The target is a VapC family toxin of a type II toxin-antitoxin system, from an unclassified Rhizobium.

Target sequence: MIVDSCILIDVSRGNQAALNFLLHQNERPAISMLTVVEVMRGVRKTSEETLFRALFEKMACVPVDLDISLRAGEYLRRYGPSHGVDLVDAVIASTAISMQKPLATLNLKHFPMFPDLARPY

Starting minibinder sequence: SPSMEEVMEEVLELLEELKGDPRYEPAVKAYRRIVAAYRKHGDDDPVIIGLIFMQLLVLRLKIKEILERQRRRRRR

Structure prediction before any mutation:
């Protein structure tokens, strides 16, 4: 399962529904390397940074390869103007396709390429 | 670095100090859910342990902030 940053941020703020969701998956959560960038941009305290660094060293963090990049570019051309899909959204969506994994996110409108997407909690 | 068990013990002590505050009951519920998650999932996967530990540390911080505000009011 590819997990968007909003879910990890919810865990880091004490949201137990986010934790329960991740604990009930049959597989370890995986993230895009751009999710690491997005989360670390948002940290406000040294204690948060230390926790996320330790977590990301253990997580499956998927690098952005050429296949992911090419598909993300296609998503941006197709959905950028109409649905507000930004670079990070497009890369996350493309990563889920390349890994053949479902996507978990709270931001459903940003992922029109996944029409059956539902909020995980 | 403190262990999961060390932080669990610390949070129990902080909860005892929090008794009587309306945020006590929700904090106890949160603590119990975190401990249950650790007992069920905590043996083999460092990512899962890390996620659970992160929530425990947030709970500890929230309780400490409440108690610090209470101590400031009592001084003044």
């Amino acid at each position: 399962m590819i997990v968007d940053s909003c879910i990890l941020i919810d865990v880091s703020r004490g949201n137990q529904a986010a934790l329960n969701f991740l604990l009930h998956q049959n597989e370890r959560p995986a993230i895009s390397m751009l999710t690491v960038v997005e989360v670390m941009r948002g940290v406000r305290k040294t204690s948060e940074e230390t926790l996320f660094r330790a977590l990301f060293e253990k997580m499956a963090c998927v690098p952005v390869d050429l296949d992911i990049s090419l598909r993300a570019g296609e998503y941006l051309r197709r959905y950028g103007p109409s649905h507000g899909v930004d670079l990070v959204d497009a890369v996350i969506a493309s990563t889920a396709i390349s890994m053949q994994k479902p996507l978990a996110t709270l931001n459903l409108k940003h992922f029109p390429m996944f029409p059956d997407l539902a909020r995980p909690y | 670095s403190p262990s999961m068990e060390e932080v669990m013990e610390e949070v129990l002590e902080l909860l005892e100090e929090l008794k009587g505050d309306p945020r006590y009951e929700p904090a106890v519920k949160a603590y119990r859910r975190i401990v249950a998650a650790y007992r069920k999932h905590g043996d083999d996967d460092p990512v899962i342990i890390g996620l659970i530990f992160m929530q425990l540390l947030v709970l500890r911080l929230k309780i400490k902030e409440i108690l610090e505000r209470q101590r400031r009011r009592r001084r003044r």

All structures and binding effects described here were predicted by computation, and none were measured.

Upon placing leucine, isoleucine and threonine at the binder's Ala30, Val47 and Ile52, respectively, the complex was predicted to form far less readily than with the starting design. No reliable pose emerged. Originally, Ala30 made a backbone hydrogen bond to target Gln16, Val47 lay against target Pro29, Lys58 and Met59, and Ile52 covered target Leu19. Crowding from the larger residues or threonine's polarity could have been responsible. The starting design remained the current lead.

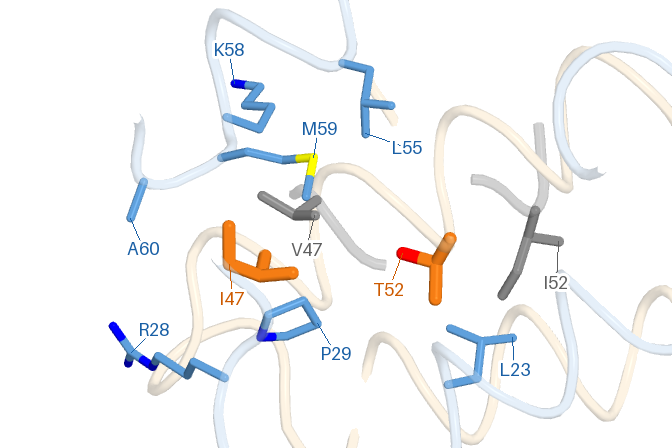
Isoleucine in place of Val47 and threonine in place of Ile52 near target Leu23, Pro29, Lys58 and Met59, with old side chains gray, new ones orange and target residues blue. Dashes in these pictures mark polar contacts in a single prediction; the text follows the consensus of the predictions, so the two can differ.

The bottom line on lysine in place of Val47, with isoleucine in place of Gln55, was much poorer predicted binding. The variant could not be placed with confidence and was dropped. In the binder's third helix, Gln55 had touched target Val11, Gly14, Gln16 and Leu19 and hydrogen-bonded to the backbone of Asn15. Isoleucine could not make that bond, while lysine brought a positive charge near target Lys58. Either change may have been costly.

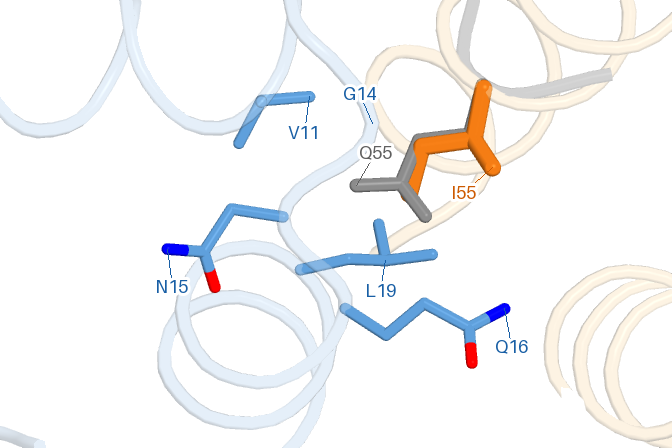
Isoleucine in place of Gln55, laid onto the earlier pose beside target Val11, Gly14, Asn15, Gln16 and Leu19.

Next came histidine in place of Val58, also in the third helix. Relative to the current lead, predicted affinity was raised. Valine had simply rested against target Arg13, whereas histidine contacted both Arg13 and Gly14 and hydrogen-bonded to the Arg13 backbone. A ring bearing polar nitrogens could pack and bond at once, which probably explained the gain. This variant became the current lead.

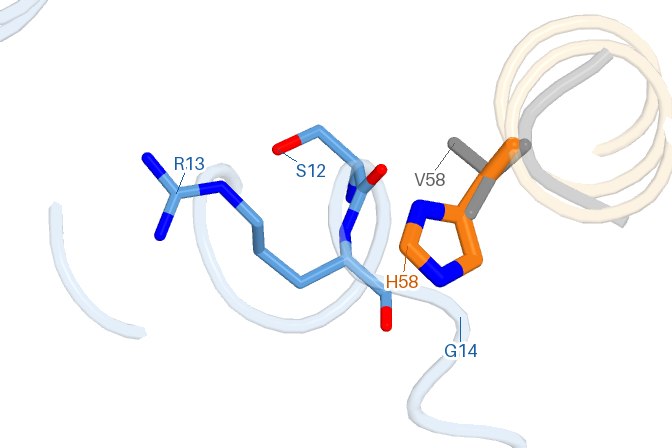
Histidine in place of Val58, with target Ser12, Arg13 and Gly14.

The variant with glutamate in place of Pro46 was classed as affinity-preserving in the predictions. Near the start of the third helix, glutamate kept proline's contact with target Lys58 and added a salt bridge to it, while binder Ile48 reached target Arg28. Exposed charge pairs often yield little because water already satisfies both partners, which may have applied here. The lead kept its proline.

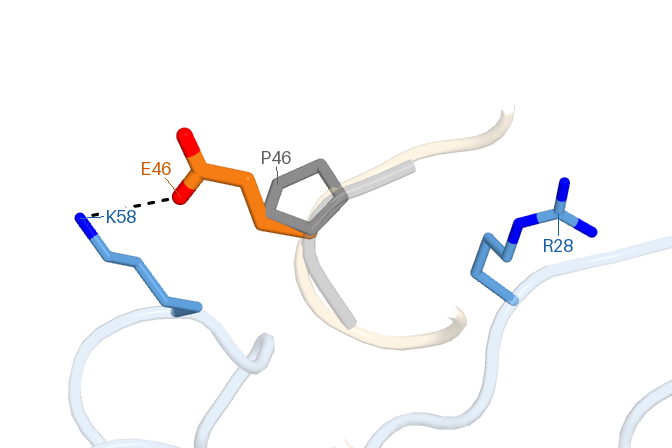
Glutamate in place of Pro46, with target Arg28 and Lys58.

Upon introducing threonine in place of Arg33, glutamine in place of Asp45 and serine in place of Gln55, the modelled complex formed far less readily. No trustworthy pose was found. Arg33 had hydrogen-bonded to target Gln16, and Asp45, in a loop, had formed a salt bridge with target Arg28. Glutamine removed that negative charge, and serine was probably too short to cover the surface under Gln55. The effects could not be separated, and none of the substitutions was kept.

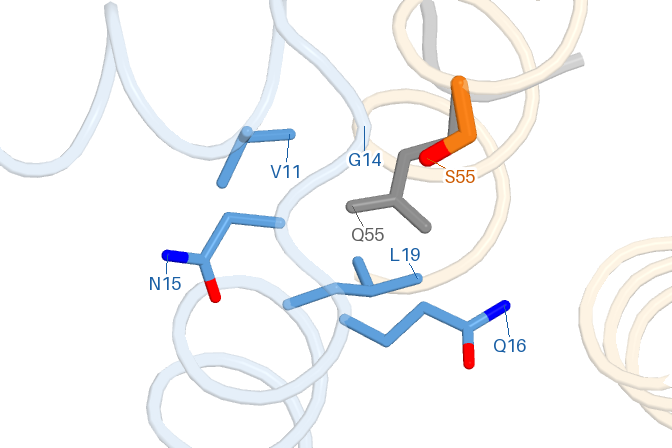
Serine in place of Gln55, laid onto the earlier pose near target Val11, Gly14, Gln16 and Leu19.

For asparagine in place of Arg33 and isoleucine in place of His41, both in the second helix, the bottom line was essentially unaffected predicted binding. Asparagine preserved the packing and hydrogen bond with target Gln16, suggesting that a neutral amide could do arginine's job. Isoleucine lost histidine's contact with target Leu23 at no evident net cost. The current lead stood.

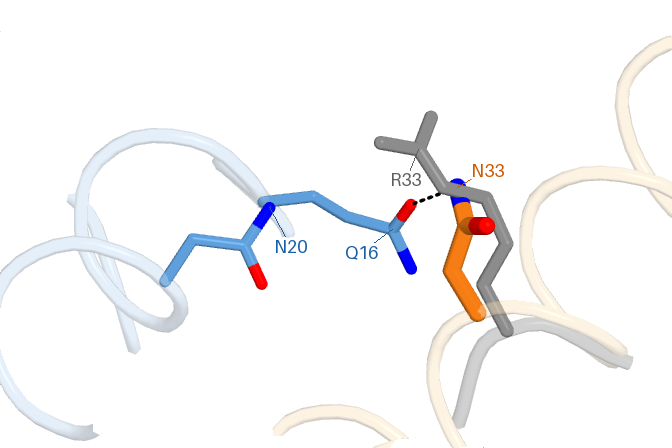
Asparagine in place of Arg33, with target Gln16 and Asn20.

Another variant combined phenylalanine in place of His41 with valine in place of Gln55. Its computed affinity was raised over the current lead's. Phenylalanine kept the contact with target Leu23 and extended to His24. Valine still touched target Val11, Gly14, Gln16 and Leu19 but gave up the bond to Asn15. Elsewhere, binder Ile52 reached target Leu23, and binder Arg33 lost its hydrogen bond to Gln16. Better nonpolar packing apparently outweighed the lost bonds, although neither substitution could be credited alone. Both were carried forward.

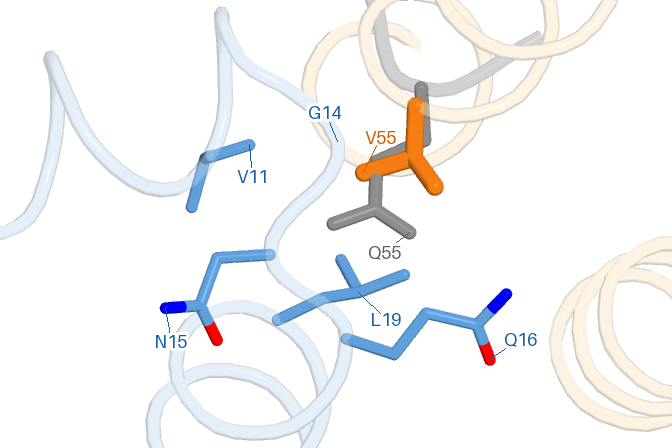
Valine in place of Gln55, with target Val11, Gly14, Asn15, Gln16 and Leu19.

The variant with alanine in place of Leu51 and phenylalanine in place of Ile52 was predicted to be strongly affinity-lowering. It had no dependable pose and was discarded. Binder Leu51 had nestled among target Val11, Leu22 and Leu55, with binder Ile52 against target Leu19 and Leu23. Alanine may have left a cavity in this hydrophobic patch, and phenylalanine may have been too bulky beside it.

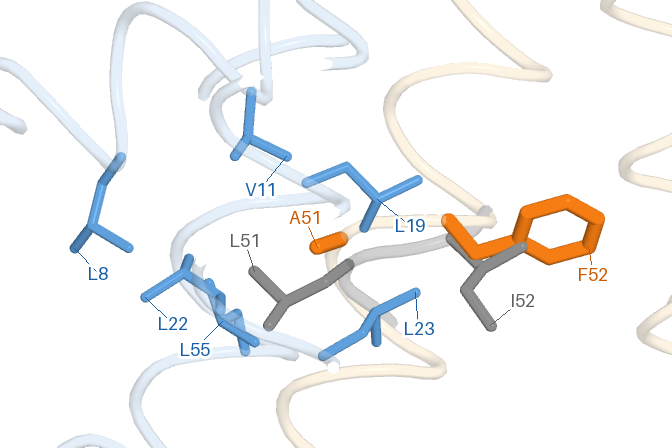
Alanine in place of Leu51 and phenylalanine in place of Ile52, laid onto the earlier pose near target Val11, Leu19, Leu22, Leu23 and Leu55.

Upon substitution of asparagine in place of binder Leu51 alone, the complex was expected to form far less readily. Again the binder found no convincing position. Asparagine resembled leucine in shape, but the side chains of target Val11, Leu22 and Leu55 offered its amide no hydrogen-bond partners. The site therefore seemed to require a nonpolar residue, and leucine stayed.

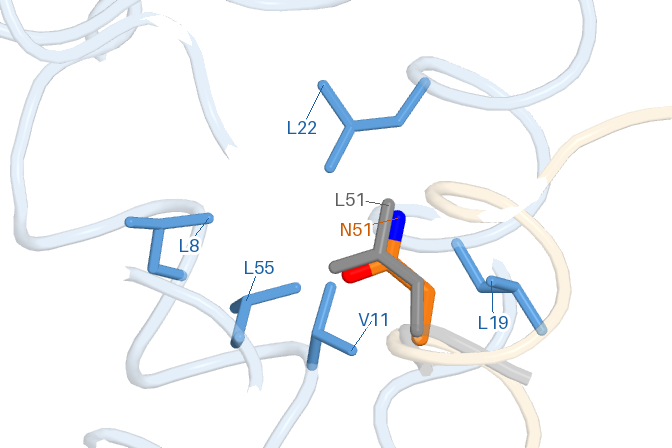
Asparagine in place of Leu51, laid onto the earlier pose among target Leu8, Val11, Leu22 and Leu55.

The bottom line on arginine in place of Glu10, isoleucine in place of Met54 and tyrosine in place of Arg60 was much poorer computed binding. The pose was uncertain and the variant was rejected. Only Met54 had made steady contact, with target Val11, Ser12 and Phe52. That made it the natural suspect, although the other substitutions altered charge and could have disturbed the binder itself.

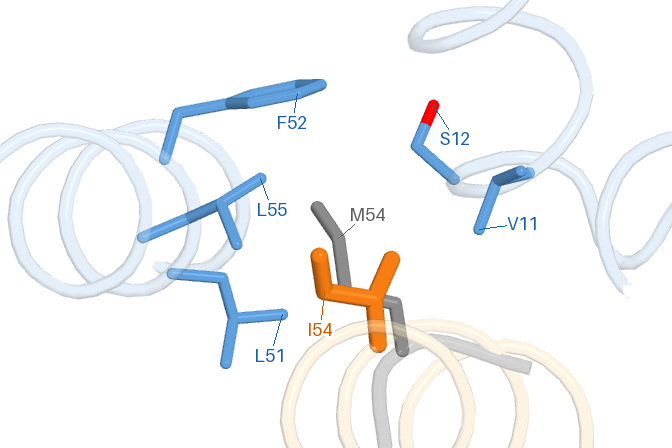
Isoleucine in place of Met54, laid onto the earlier pose near target Val11, Ser12 and Phe52.

Leucine in place of Ile34 was then paired with isoleucine in place of Leu57. Predicted affinity was neither appreciably raised nor lowered. In the second helix, Leu34 settled against target Gln16, which isoleucine had only grazed, while position 57 still met target Leu51. Binder Met54 also reached target Leu51, but binder Leu51 lost target Val11. These swaps between isomers seemed merely to redistribute packing, and neither was adopted.

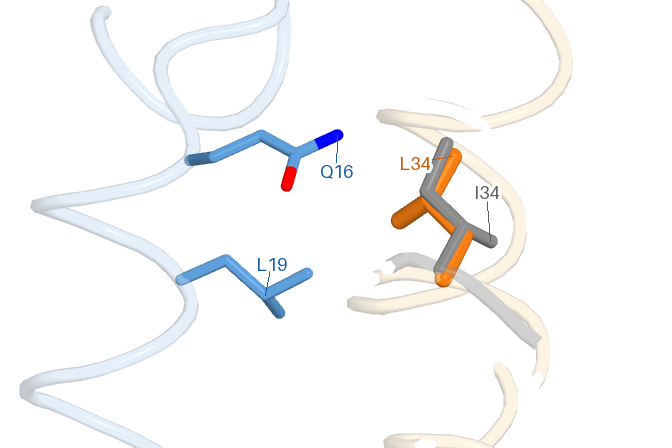
Leucine in place of Ile34, with target Gln16 and Leu19.

The variant with methionine in place of Ser1, glutamate in place of Pro46 and isoleucine in place of Gly50 was predicted to be affinity-enhancing. Neither Ser1 nor Gly50 had made steady contact. Now Met1 lay against target Thr50 and Leu51, Ile50 covered target Ala54 and Leu55, and binder Met54 added target Leu51 and Leu55. Glu46 again formed a salt bridge with target Lys58. Since that substitution alone had changed little, the new hydrophobic coverage of this target helix was the likelier source of the gain. All three entered the current lead.

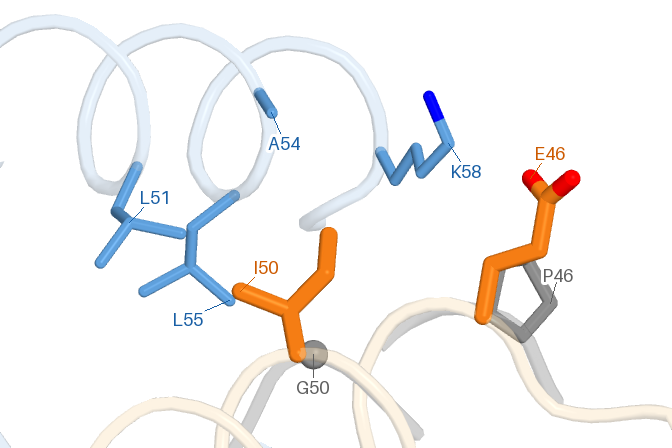
Isoleucine in place of Gly50 and glutamate in place of Pro46, with target Leu51, Ala54, Leu55 and Lys58.

Upon introducing isoleucine in place of Met54 by itself, the predicted complex formed far less readily. No credible pose remained. The binder's methionine had spanned target Val11, Ser12, Leu51, Phe52 and Leu55. Isoleucine was also hydrophobic, but shorter and branched next to the backbone, so it probably could not follow the same surface. Methionine was retained.

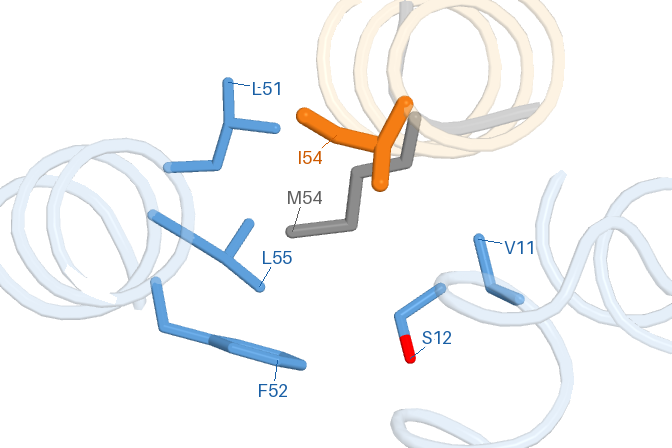
Isoleucine in place of Met54, laid onto the earlier pose among target Val11, Ser12, Leu51, Phe52 and Leu55.

For alanine in place of Gly42 together with isoleucine in place of Met54, the bottom line was poorer predicted binding. This time a pose was available. Ile54 touched target Val11, Leu51 and Phe52 but missed Ser12 and Leu55, consistent with insufficient reach. Binder Leu51 and Val55 also lost target Val11, and new contacts from binder Met1, Val47 and Ile50 did not compensate. Loop position 42 made no steady contact with either residue, leaving the milder decline unexplained. The lead was unchanged.

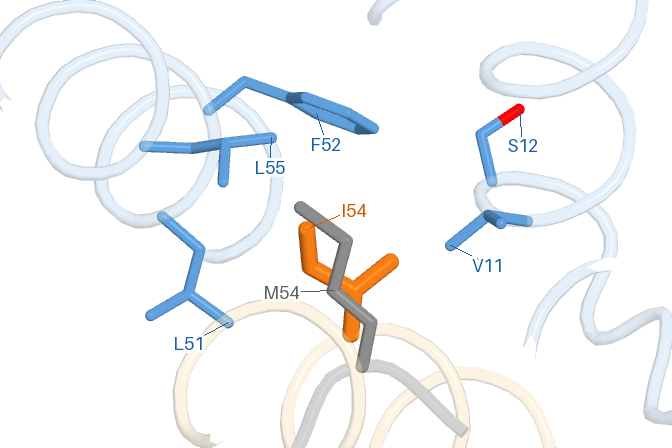
Isoleucine in place of Met54, with target Val11, Ser12, Leu51, Phe52 and Leu55.

Isoleucine in place of Leu57 was next combined with phenylalanine in place of Leu61. Modelled affinity stayed about level with the current lead's. Position 57 still rested on target Leu51, and phenylalanine, like leucine, only brushed target Lys45. The larger ring apparently found no additional surface to bury, and neither substitution was kept.

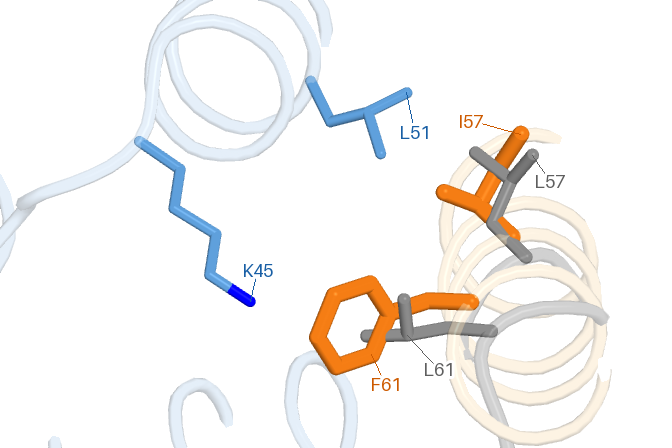
Isoleucine in place of Leu57 and phenylalanine in place of Leu61, with target Lys45 and Leu51.

The variant with threonine in place of Lys62 was computed to be strongly affinity-lowering. Neither residue touched the target steadily, so direct contacts did not explain this. Elsewhere, binder Ala30 lost its bond to target Gln16, binder Val55 lost contact with Gln16, and binder Phe41 left target His24, although binder Val47 gained target Pro29. Threonine, a poorer helix former, may have unsettled the third helix. Lysine stayed.

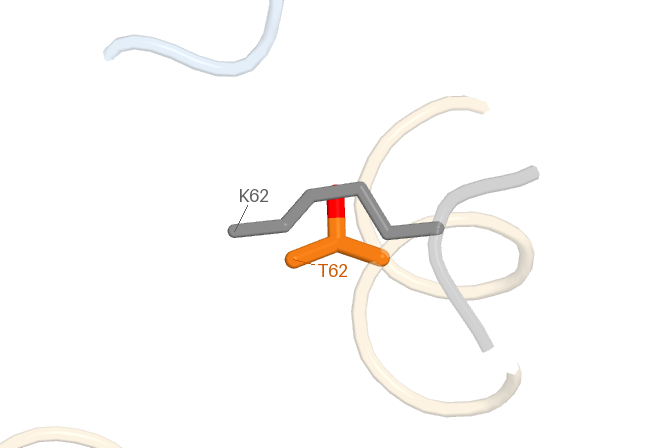
Threonine in place of Lys62, with no target residue close enough to be drawn.

Upon introducing arginine in place of Glu10, asparagine in place of Arg33 and lysine in place of Ile48, the modelled complex formed far less readily. The variant lacked a reliable pose and was set aside. Binder Ile48 had contacted target Leu23 and Arg28, so lysine put a positive charge beside a hydrophobic residue and a like charge. Asn33, by target Gln16, had been tolerated earlier, but the charge reversal at position 10, away from the target, could also have contributed.

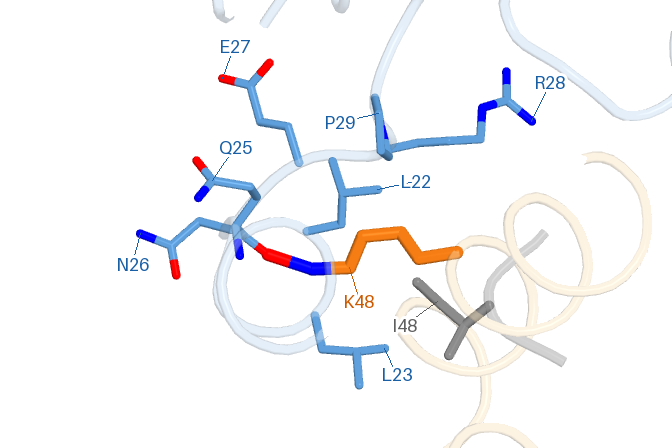
Lysine in place of Ile48, near target Leu22, Leu23, Arg28 and Pro29.

The bottom line on serine in place of Ala30, phenylalanine in place of Leu51 and isoleucine in place of Val55 was much poorer predicted binding. Ser30 still hydrogen-bonded to target Gln16. Phe51 added target Leu8 and Pro29 to leucine's contacts, and Ile55 added target Asn15. However, binder Ile52 lost target Leu23, and binder Met54 lost target Leu55. The larger side chains may have propped the surfaces apart, though no single substitution could be blamed. The current lead was kept.

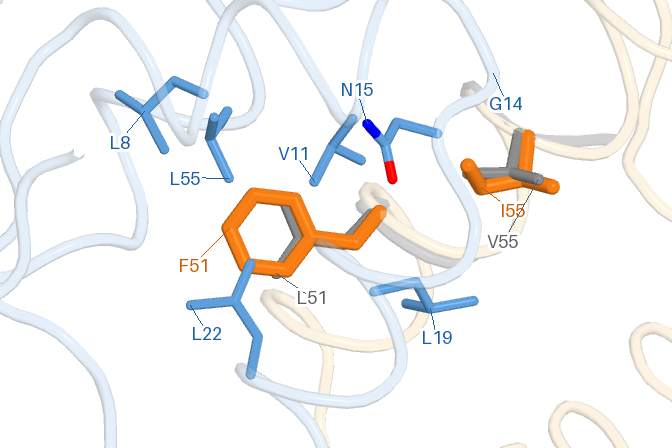
Phenylalanine in place of Leu51 and isoleucine in place of Val55, with target Leu8, Val11, Asn15, Leu19, Leu22 and Leu55.

The best design overall carried Met1, Phe41, Glu46, Ile50, Val55 and His58. It had a confidently modelled interface and was predicted to bind far better than the starting design.

Final sequence: MPSMEEVMEEVLELLEELKGDPRYEPAVKAYRRIVAAYRKFGDDDEVIIILIFMVLLHLRLKIKEILERQRRRRRR

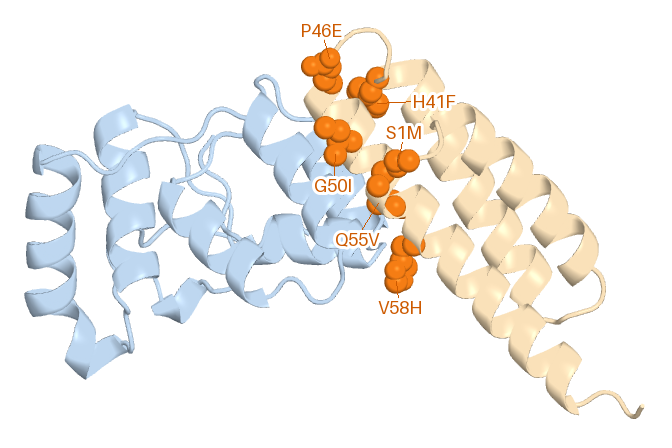
The whole final complex, with the target pale blue, the binder pale orange and side chains that differ from the start as orange spheres.

For this target, the predictions favored a closely fitted, largely hydrophobic face on the binder's third helix. The clearest preferences were leucine at binder position 51, against target Val11, Leu22 and Leu55; flexible methionine at 54, reaching from target Ser12 to Leu55; and histidine at 58, bonding to the backbone of target Arg13. Binder Val47, Ile48 and Ile52 supplied the surrounding nonpolar packing.

Other favored residues were supported only in combination: phenylalanine at 41 over target Leu23 and His24 with compact valine at 55, and methionine at 1 with isoleucine at 50 along the target helix from Thr50 to Leu55. Acidic residues at binder positions 45 and 46 complemented target Arg28 and Lys58, although the latter pairing alone brought no clear gain.

The predictions argued against asparagine at binder position 51, isoleucine at 54 and threonine at 62, even though that position lay outside the interface. Less directly, they disfavored lysine at 47 or 48 and extra bulk at 51, 52 or 55, where fit appeared to matter more than added contact.